# A minibinder at the proline loop of a CHRD domain

A proline sat at the center of this site, in a loop of a CHRD domain-containing protein from Hymenobacter. Against its ring lay both helices of a 63-residue minibinder. Every structure and binding effect you will meet was computed rather than measured, and could be mistaken.

Here was the target: MKKAYLYLALSAATLFTACSKDDETTAPAATTTETTATINGAQQTPANNSTATGTFTGTYNSGTKQLAYTVTYQGITATAGHIHLGGPGVAGGVAVPFDKLASPITGTVTLTADQADKLLTNGLYVNIHSAAYPQGEIRGDIRKK

And here was the starting binder: SVYMSEEELREVEYRIIKILSRKVKRLEEEEKRKGSLSPEERRALEIYREALAKLIKAYAWFF

The two are predicted to dock like this:
């Protein structure tokens, strides 16, 4: 039986290789992290008295680096919207542009390592812009749930 | 000078956005008051709306 000799020849080498790498090369298990923001004028830079409101929710998978998100908002005529780099009180550049602005805004994006780190360390925000507030009318600083 | 700082460029863009926003708002208010716009006023409103939307989209990238 030709297949039986092949299995016997490989068994000893597999055991030595497996033992030597289990503790040092094991990647952490993938996790999911729930993230959220309330979106309002009070979080804007500078803060404003807009009555518009919104909500961000996002599920991040560390194995795929994918963020699946939903943004809802009301009381604003949106002219642009994005997820930006920046912590509370800081304005920064675009991380994730929103292609369609009608609420609800949904999408899935693969984050860079820096963007993923920022997501998990309060370093990203949602911004919804309008003609009245071209720098942004309502802002939501994203945090872990 | 021949070159403007990024901050000076954004300030100019913001001022243009505000000018266009006022022009759009005035025409929209006039249409509500009169019930219509002249063909020339309609063309101007459409041009201002398109220019405003494009300029805000570019400007918003930084904020």
């Amino acid at each position: 039986m030709k297949k039986a000799y092949l299995y016997l020849a490989l068994s000893a080498a597999t055991l030595f290789t497996a033992c030597s790498k289990d503790d040092e090369t094991t990647a952490p298990a993938a996790t999911t992290t729930e993230t959220t923001a309330t979106i309002n004028g009070a979080q804007q830079t500078p803060a404003n008295n807009s009555t518009a409101t919104g909500t961000f929710t996002g599920t991040y998978n560390s194995g795929t680096k994918q963020l699946a998100y939903t943004v809802t908002y009301q009381g604003i005529t949106a002219t642009a919207g994005h997820i930006h780099l920046g912590g509370p009180g800081v304005a920064g550049g675009v991380a994730v542009p929103f292609d369609k602005l009608a609420s609800p805004i949904t999408g899935t994006v693969t984050l860079t390592a820096d963007q993923a780190d920022k997501l998990l360390t309060n370093g990203l925000y949602v911004n919804i812009h309008s003609a009245a507030y071209p720098q942004g009318e309502i802002r939501g600083d994203i945090r872990k749930k | 000078s021949v070159y403007m700082s990024e901050e000076e460029l954004r300030e100019v863009e913001y001022r243009i956005i505000k000018i266009l926003s006022r022009k759009v708002k005035r025409l929209e208010e006039e249409e509500k008051r009169k019930g219509s716009l002249s063909p020339e006023e309609r063309r101007a409103l459409e041009i201002y709306r398109e220019a405003l939307a494009k300029l805000i989209k570019a400007y918003a990238w930084f904020f």

That proline was the target's Pro134, surrounded by the binder's Tyr14, Ile17 and Tyr59. Each mutant was made from the best design so far, which I'll call the parent, and was judged against it.

## Around the proline loop

The first change was Ile56→His, in the binder's second helix, where isoleucine rested against the target's Thr79 and Ala131. The model said this greatly weakened the interface. It found no reliable placement for the binder, so I can only infer that a polar ring suited this small greasy patch poorly.

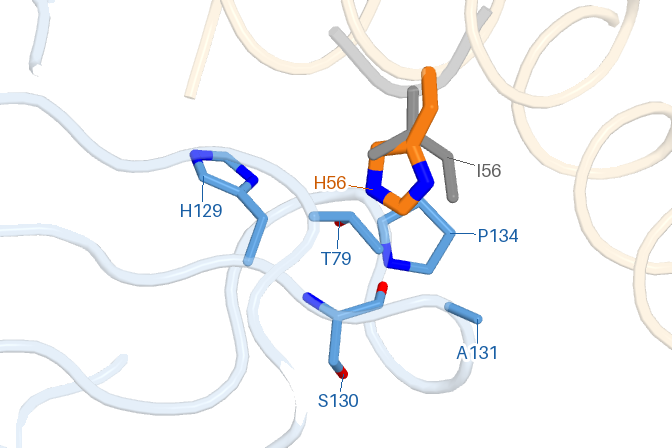
Ile56→His, with the old side chain in gray, the new one in orange, and target residues including Thr79, Ala131 and Pro134 in blue. In every panel, a dashed line is a polar contact in that particular model; only those that persist from model to model count as bonds in the text.

One turn along, Tyr59→Trp replaced a ring that lay against the target's Pro134 and Gln135 and hydrogen-bonded to that glutamine. Carrying tryptophan, the binder was predicted to attach far less firmly. Its position became uncertain, perhaps because the larger ring could not reproduce tyrosine's fit or its bond.

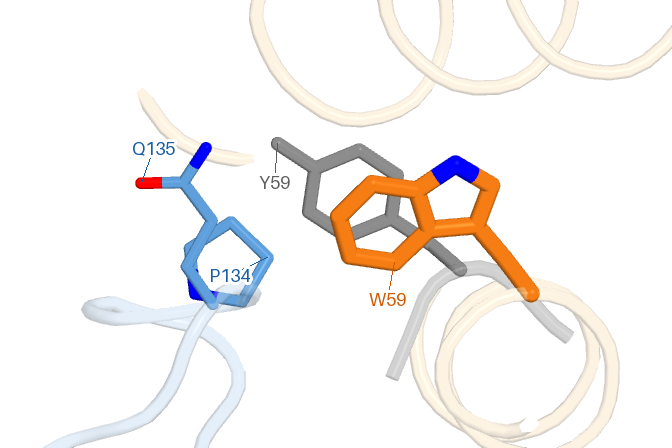
Tyr59→Trp beside the target's Pro134 and Gln135.

Tyr59→Met exchanged the same ring, with the same contacts, for a flexible chain. With methionine, the modelled binder gripped the target far worse, and no dependable arrangement emerged. Together, these mutants suggested that hydrophobic bulk could not substitute for tyrosine's shape and hydroxyl.

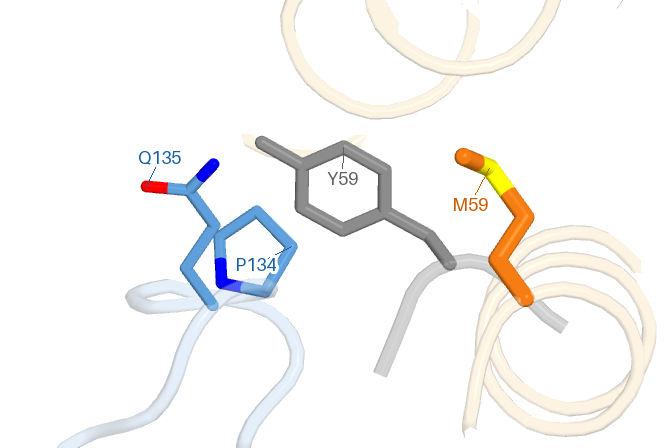
Tyr59→Met beside the target's Pro134 and Gln135.

In the first helix, Lys18→Arg altered a residue that hydrogen-bonded to the backbone of the target's Ala132. The arginine variant bound worse, according to the prediction. Its contacts could not be trusted, but since the charge was preserved, the broader tip may have been responsible.

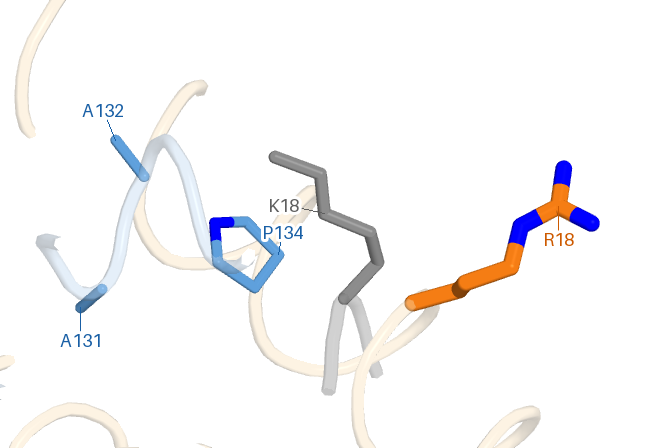
Lys18→Arg near the target's Ala131, Ala132 and Pro134.

Ile56→Leu moved a branch in the side chain that met the target's Thr79 and Ala131. The model reported a much weaker interface and could not settle on a bound structure. Leucine is about as greasy as isoleucine, so shape apparently mattered here, which could also account for the histidine result.

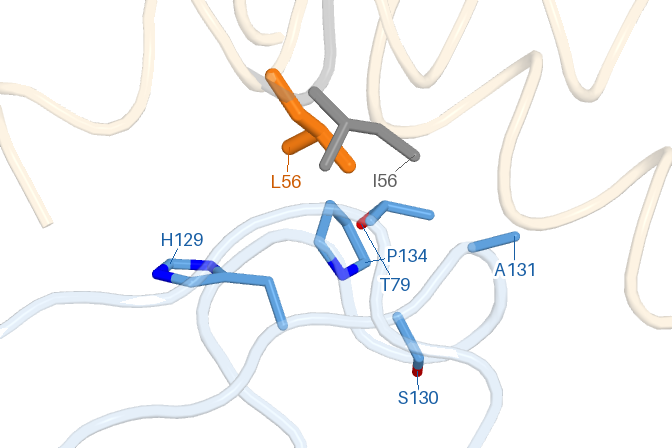
Ile56→Leu among the target's Thr79, Ala131 and Pro134.

## The binder's tail

Phe63→Val changed the terminal residue, which leaned on the target's Gln135 and used its own backbone to hydrogen-bond with the target's Tyr125 and Asn127. Carrying valine, the binder was expected to attach less firmly. No clear placement came back. Valine offers the same backbone groups, so the ring may have helped hold them in position.

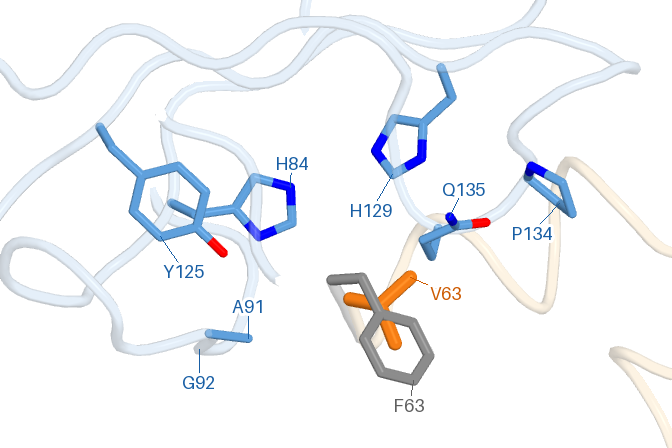
Phe63→Val with the target's His84, Tyr125 and Gln135.

## Facing the loop's alanines

Ser21→Gln lengthened a first-helix side chain that only grazed the target's Ala131. With glutamine, the binder gripped better in the prediction, and this mutant became the parent. Gln21 hydrogen-bonded to the backbone of that alanine, plausibly spanning a gap too wide for serine. Meanwhile, the binder's Lys18 lost its bond to the target's Ala132, and the binder's Ile56 came away from the target's Thr79.

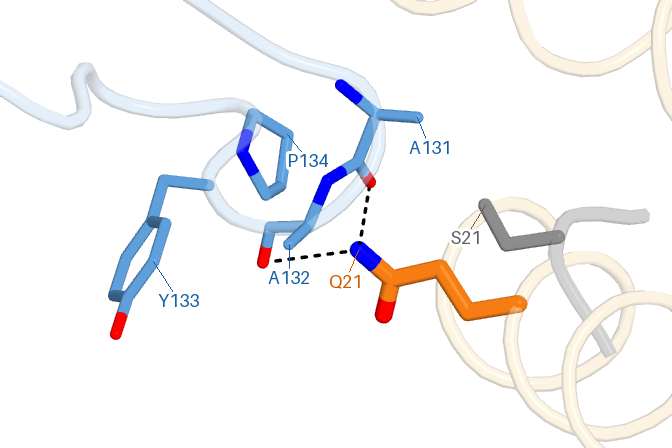
Ser21→Gln alongside the target's Ala131, Ala132 and Tyr133.

Gln21→Met replaced that backbone-bonding amide with a nonpolar chain of similar length. The methionine variant was computed to bind worse. It nestled against the target's Ala131 and Ala132 without the hydrogen bond, suggesting that the position needed a donor as well as reach.

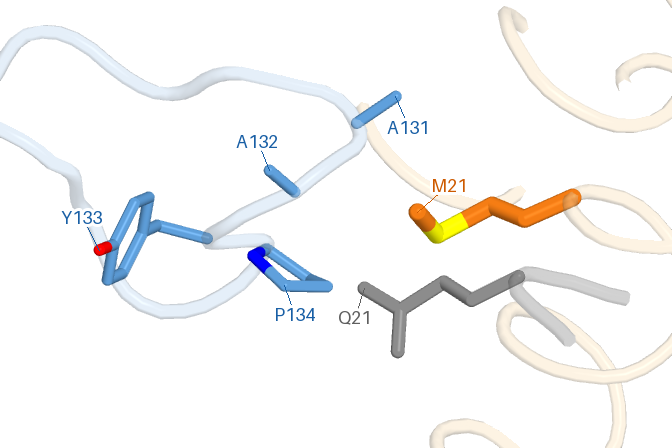
Gln21→Met alongside the target's Ala131, Ala132 and Tyr133.

## Over the target's strands

Ala60→Ser added a hydroxyl where the second helix pressed on the target's His129. The model said the interface was about as strong as before, and the parent kept alanine. Serine met the same histidine, presumably being small enough for the space.

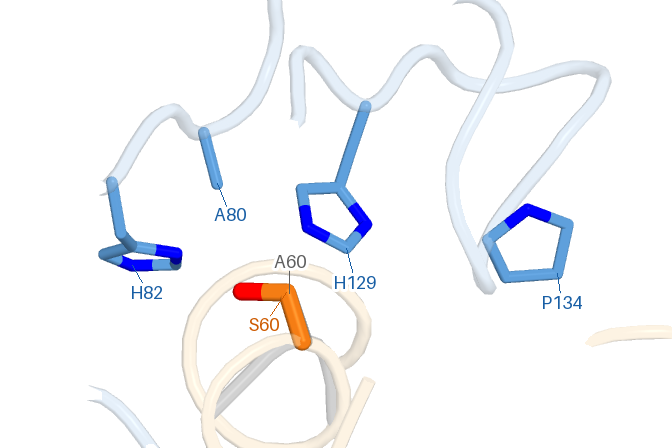
Ala60→Ser facing the target's Ala80, His82 and His129.

On the same helix, Lys57→Val shortened a residue that brushed the target's Thr79 and Ala80. Carrying valine, the binder was predicted to hold on much less firmly. It could not be placed with confidence, and lysine's faint contacts did not explain so large a loss.

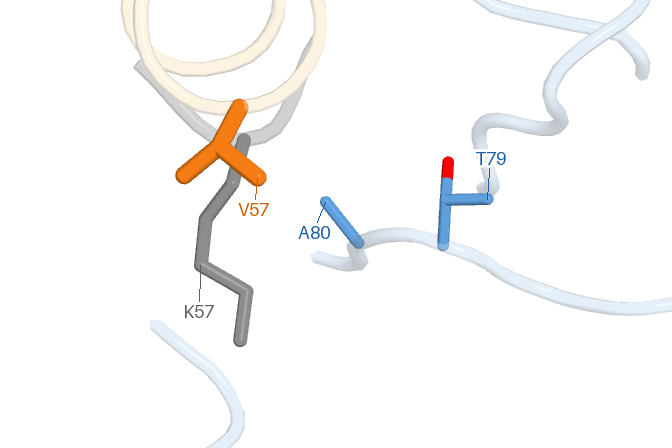
Lys57→Val near the target's Thr79 and Ala80.

## Along the two helices

Tyr14→Glu put an acid in the first helix, where an aromatic ring had rested on the target's Pro134. With glutamate, the modelled grip improved, and this became the parent, with Gln21 retained. Glu14 only skimmed the target's Gln135, so the contacts offered no explanation for the gain.

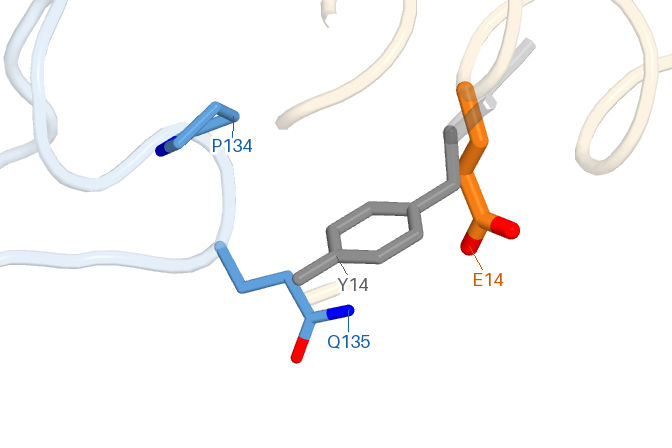
Tyr14→Glu beside the target's Pro134 and Gln135.

Leu55→Ile rearranged a second-helix side chain that had no lasting contact with the target. The variant was predicted to bind about equally, and the change was not kept. Isoleucine also stayed clear of the target, which probably explained the indifference.

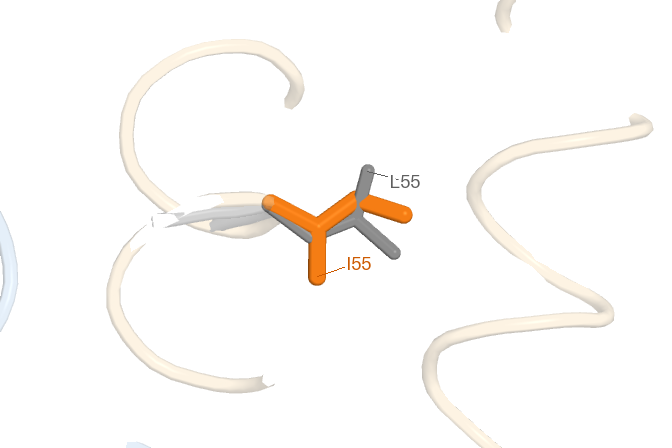
Leu55→Ile, with no target residue close enough to draw.

Ala60→Ser then came up in the parent bearing Glu14, where alanine still lay against the target's His129. The model found the interface essentially intact, and alanine stayed. Serine again preserved the contact, consistent with room for a small hydroxyl.

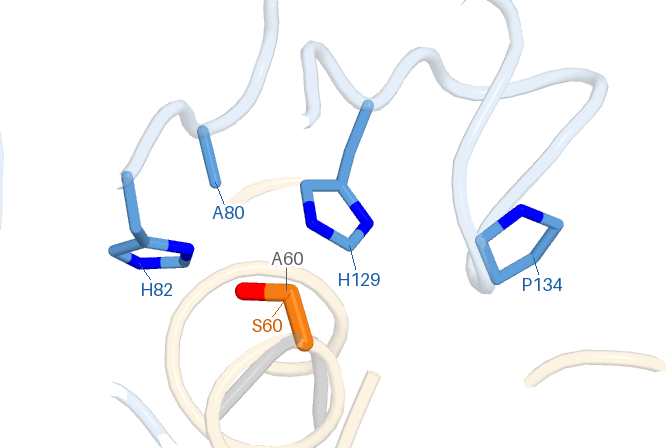
Ala60→Ser with the target's Ala80, His82 and His129.

Ile56→His also returned, with isoleucine now sitting against the target's Ala131 and Pro134. Carrying histidine, the binder was expected to attach far less firmly. Once more there was no credible bound structure, and the apparent need for isoleucine's shape had survived the changes on the other helix.

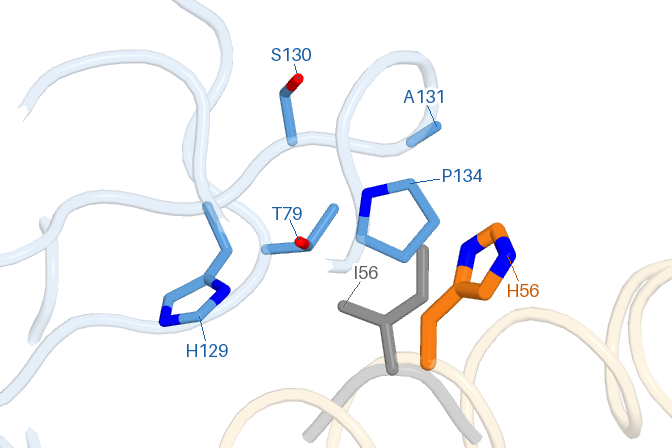
Ile56→His among the target's Thr79, Ala131 and Pro134.

## Beside the glycine-rich loop

Phe62→Leu, at the end of the second helix, removed a ring in glancing contact with the target's Gly92. With leucine, the binder gripped worse in the calculation. Leucine made the same light touch, leaving the loss unexplained by contacts.

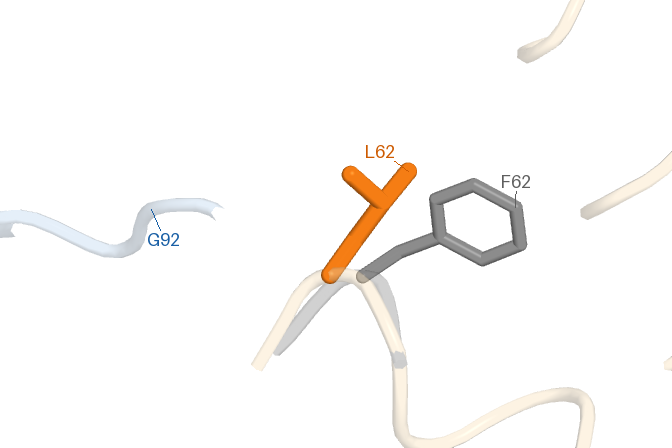
Phe62→Leu near the target's Gly92.

Next door, Trp61→Arg replaced a large ring system lying on the target's Val94 and Pro97. The arginine variant was predicted to bind better and became the parent, keeping Glu14 and Gln21. Arg61 lightly brushed the target's His82, His84, Gly92, Gly93 and Val94, while the binder's Leu52 lost its packing against the target's Ala131. A flexible, charged chain may have suited those histidines and backbone groups, though such faint contacts made that a tentative reading.

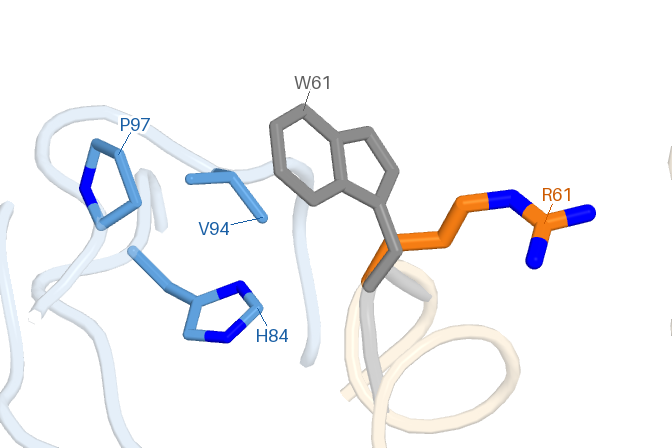
Trp61→Arg with the target's His84, Val94 and Pro97.

## The center of the interface

Ile17→Met put an unbranched chain where the first helix bore on the target's Pro134. The model said this severely weakened the interface. Methionine still lay against the proline, so contact alone did not explain it; perhaps the stiffer isoleucine fitted the ring more snugly.

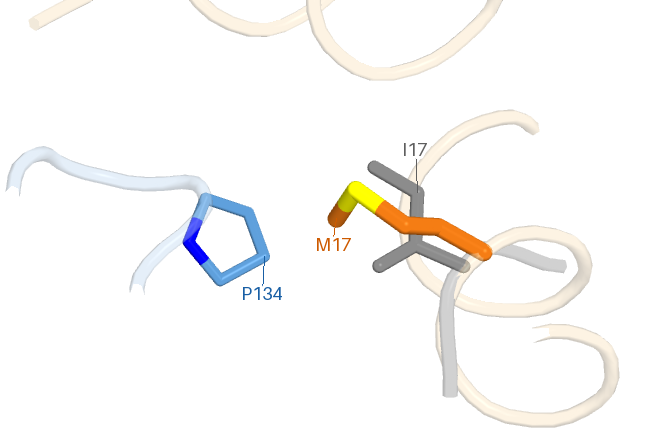
Ile17→Met against the target's Pro134.

Ala60→Thr introduced a branched side chain where alanine met the target's His129. Carrying threonine, the binder was predicted to attach much less firmly, and its placement became unreliable. Since serine had been tolerated, the extra methyl group probably crowded a tight space.

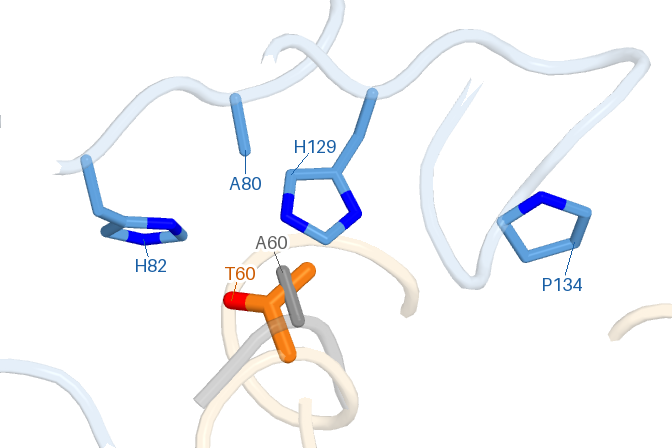
Ala60→Thr facing the target's Ala80, His82 and His129.

## The whole interface

The best design carried Tyr14→Glu, Ser21→Gln and Trp61→Arg. It was predicted to bind far better than the starting binder, with a confidently modelled interface.

Its sequence was: SVYMSEEELREVEERIIKILQRKVKRLEEEEKRKGSLSPEERRALEIYREALAKLIKAYARFF

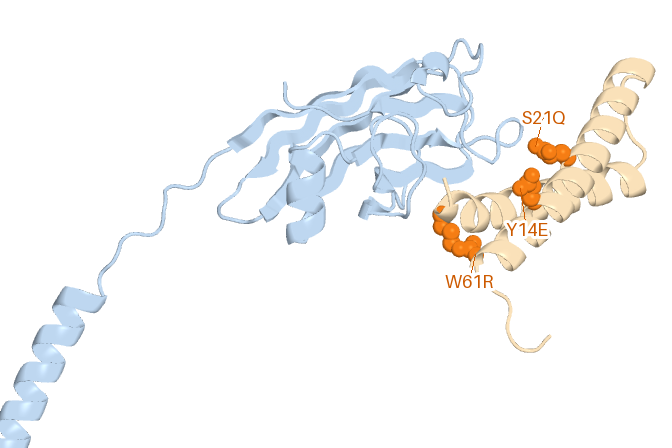
The whole final complex, with the target in pale blue, the binder in pale orange, and side chains that differ from the start as orange spheres.

So what did this target want? The predictions favored closely fitted side chains around its proline loop: isoleucines at binder positions 17 and 56 against the target's Pro134, and tyrosine at 59, which also bonded to the target's Gln135. They favored a long hydrogen-bond donor, glutamine, at binder position 21 to reach the backbone of the target's Ala131. Over the target's His129, they called for alanine or serine at binder position 60, and at the tail they preferred Phe63, its backbone bonded to the target's Tyr125 and Asn127.

At the binder's rim, the predictions preferred glutamate at 14 and arginine at 61 to the original aromatics, while favoring the existing Lys18, Lys57 and Phe62. Above all, they argued against extra bulk at 60, valine at 57, and reshaping the side chains at 17, 56 and 59, even with substitutes that looked conservative.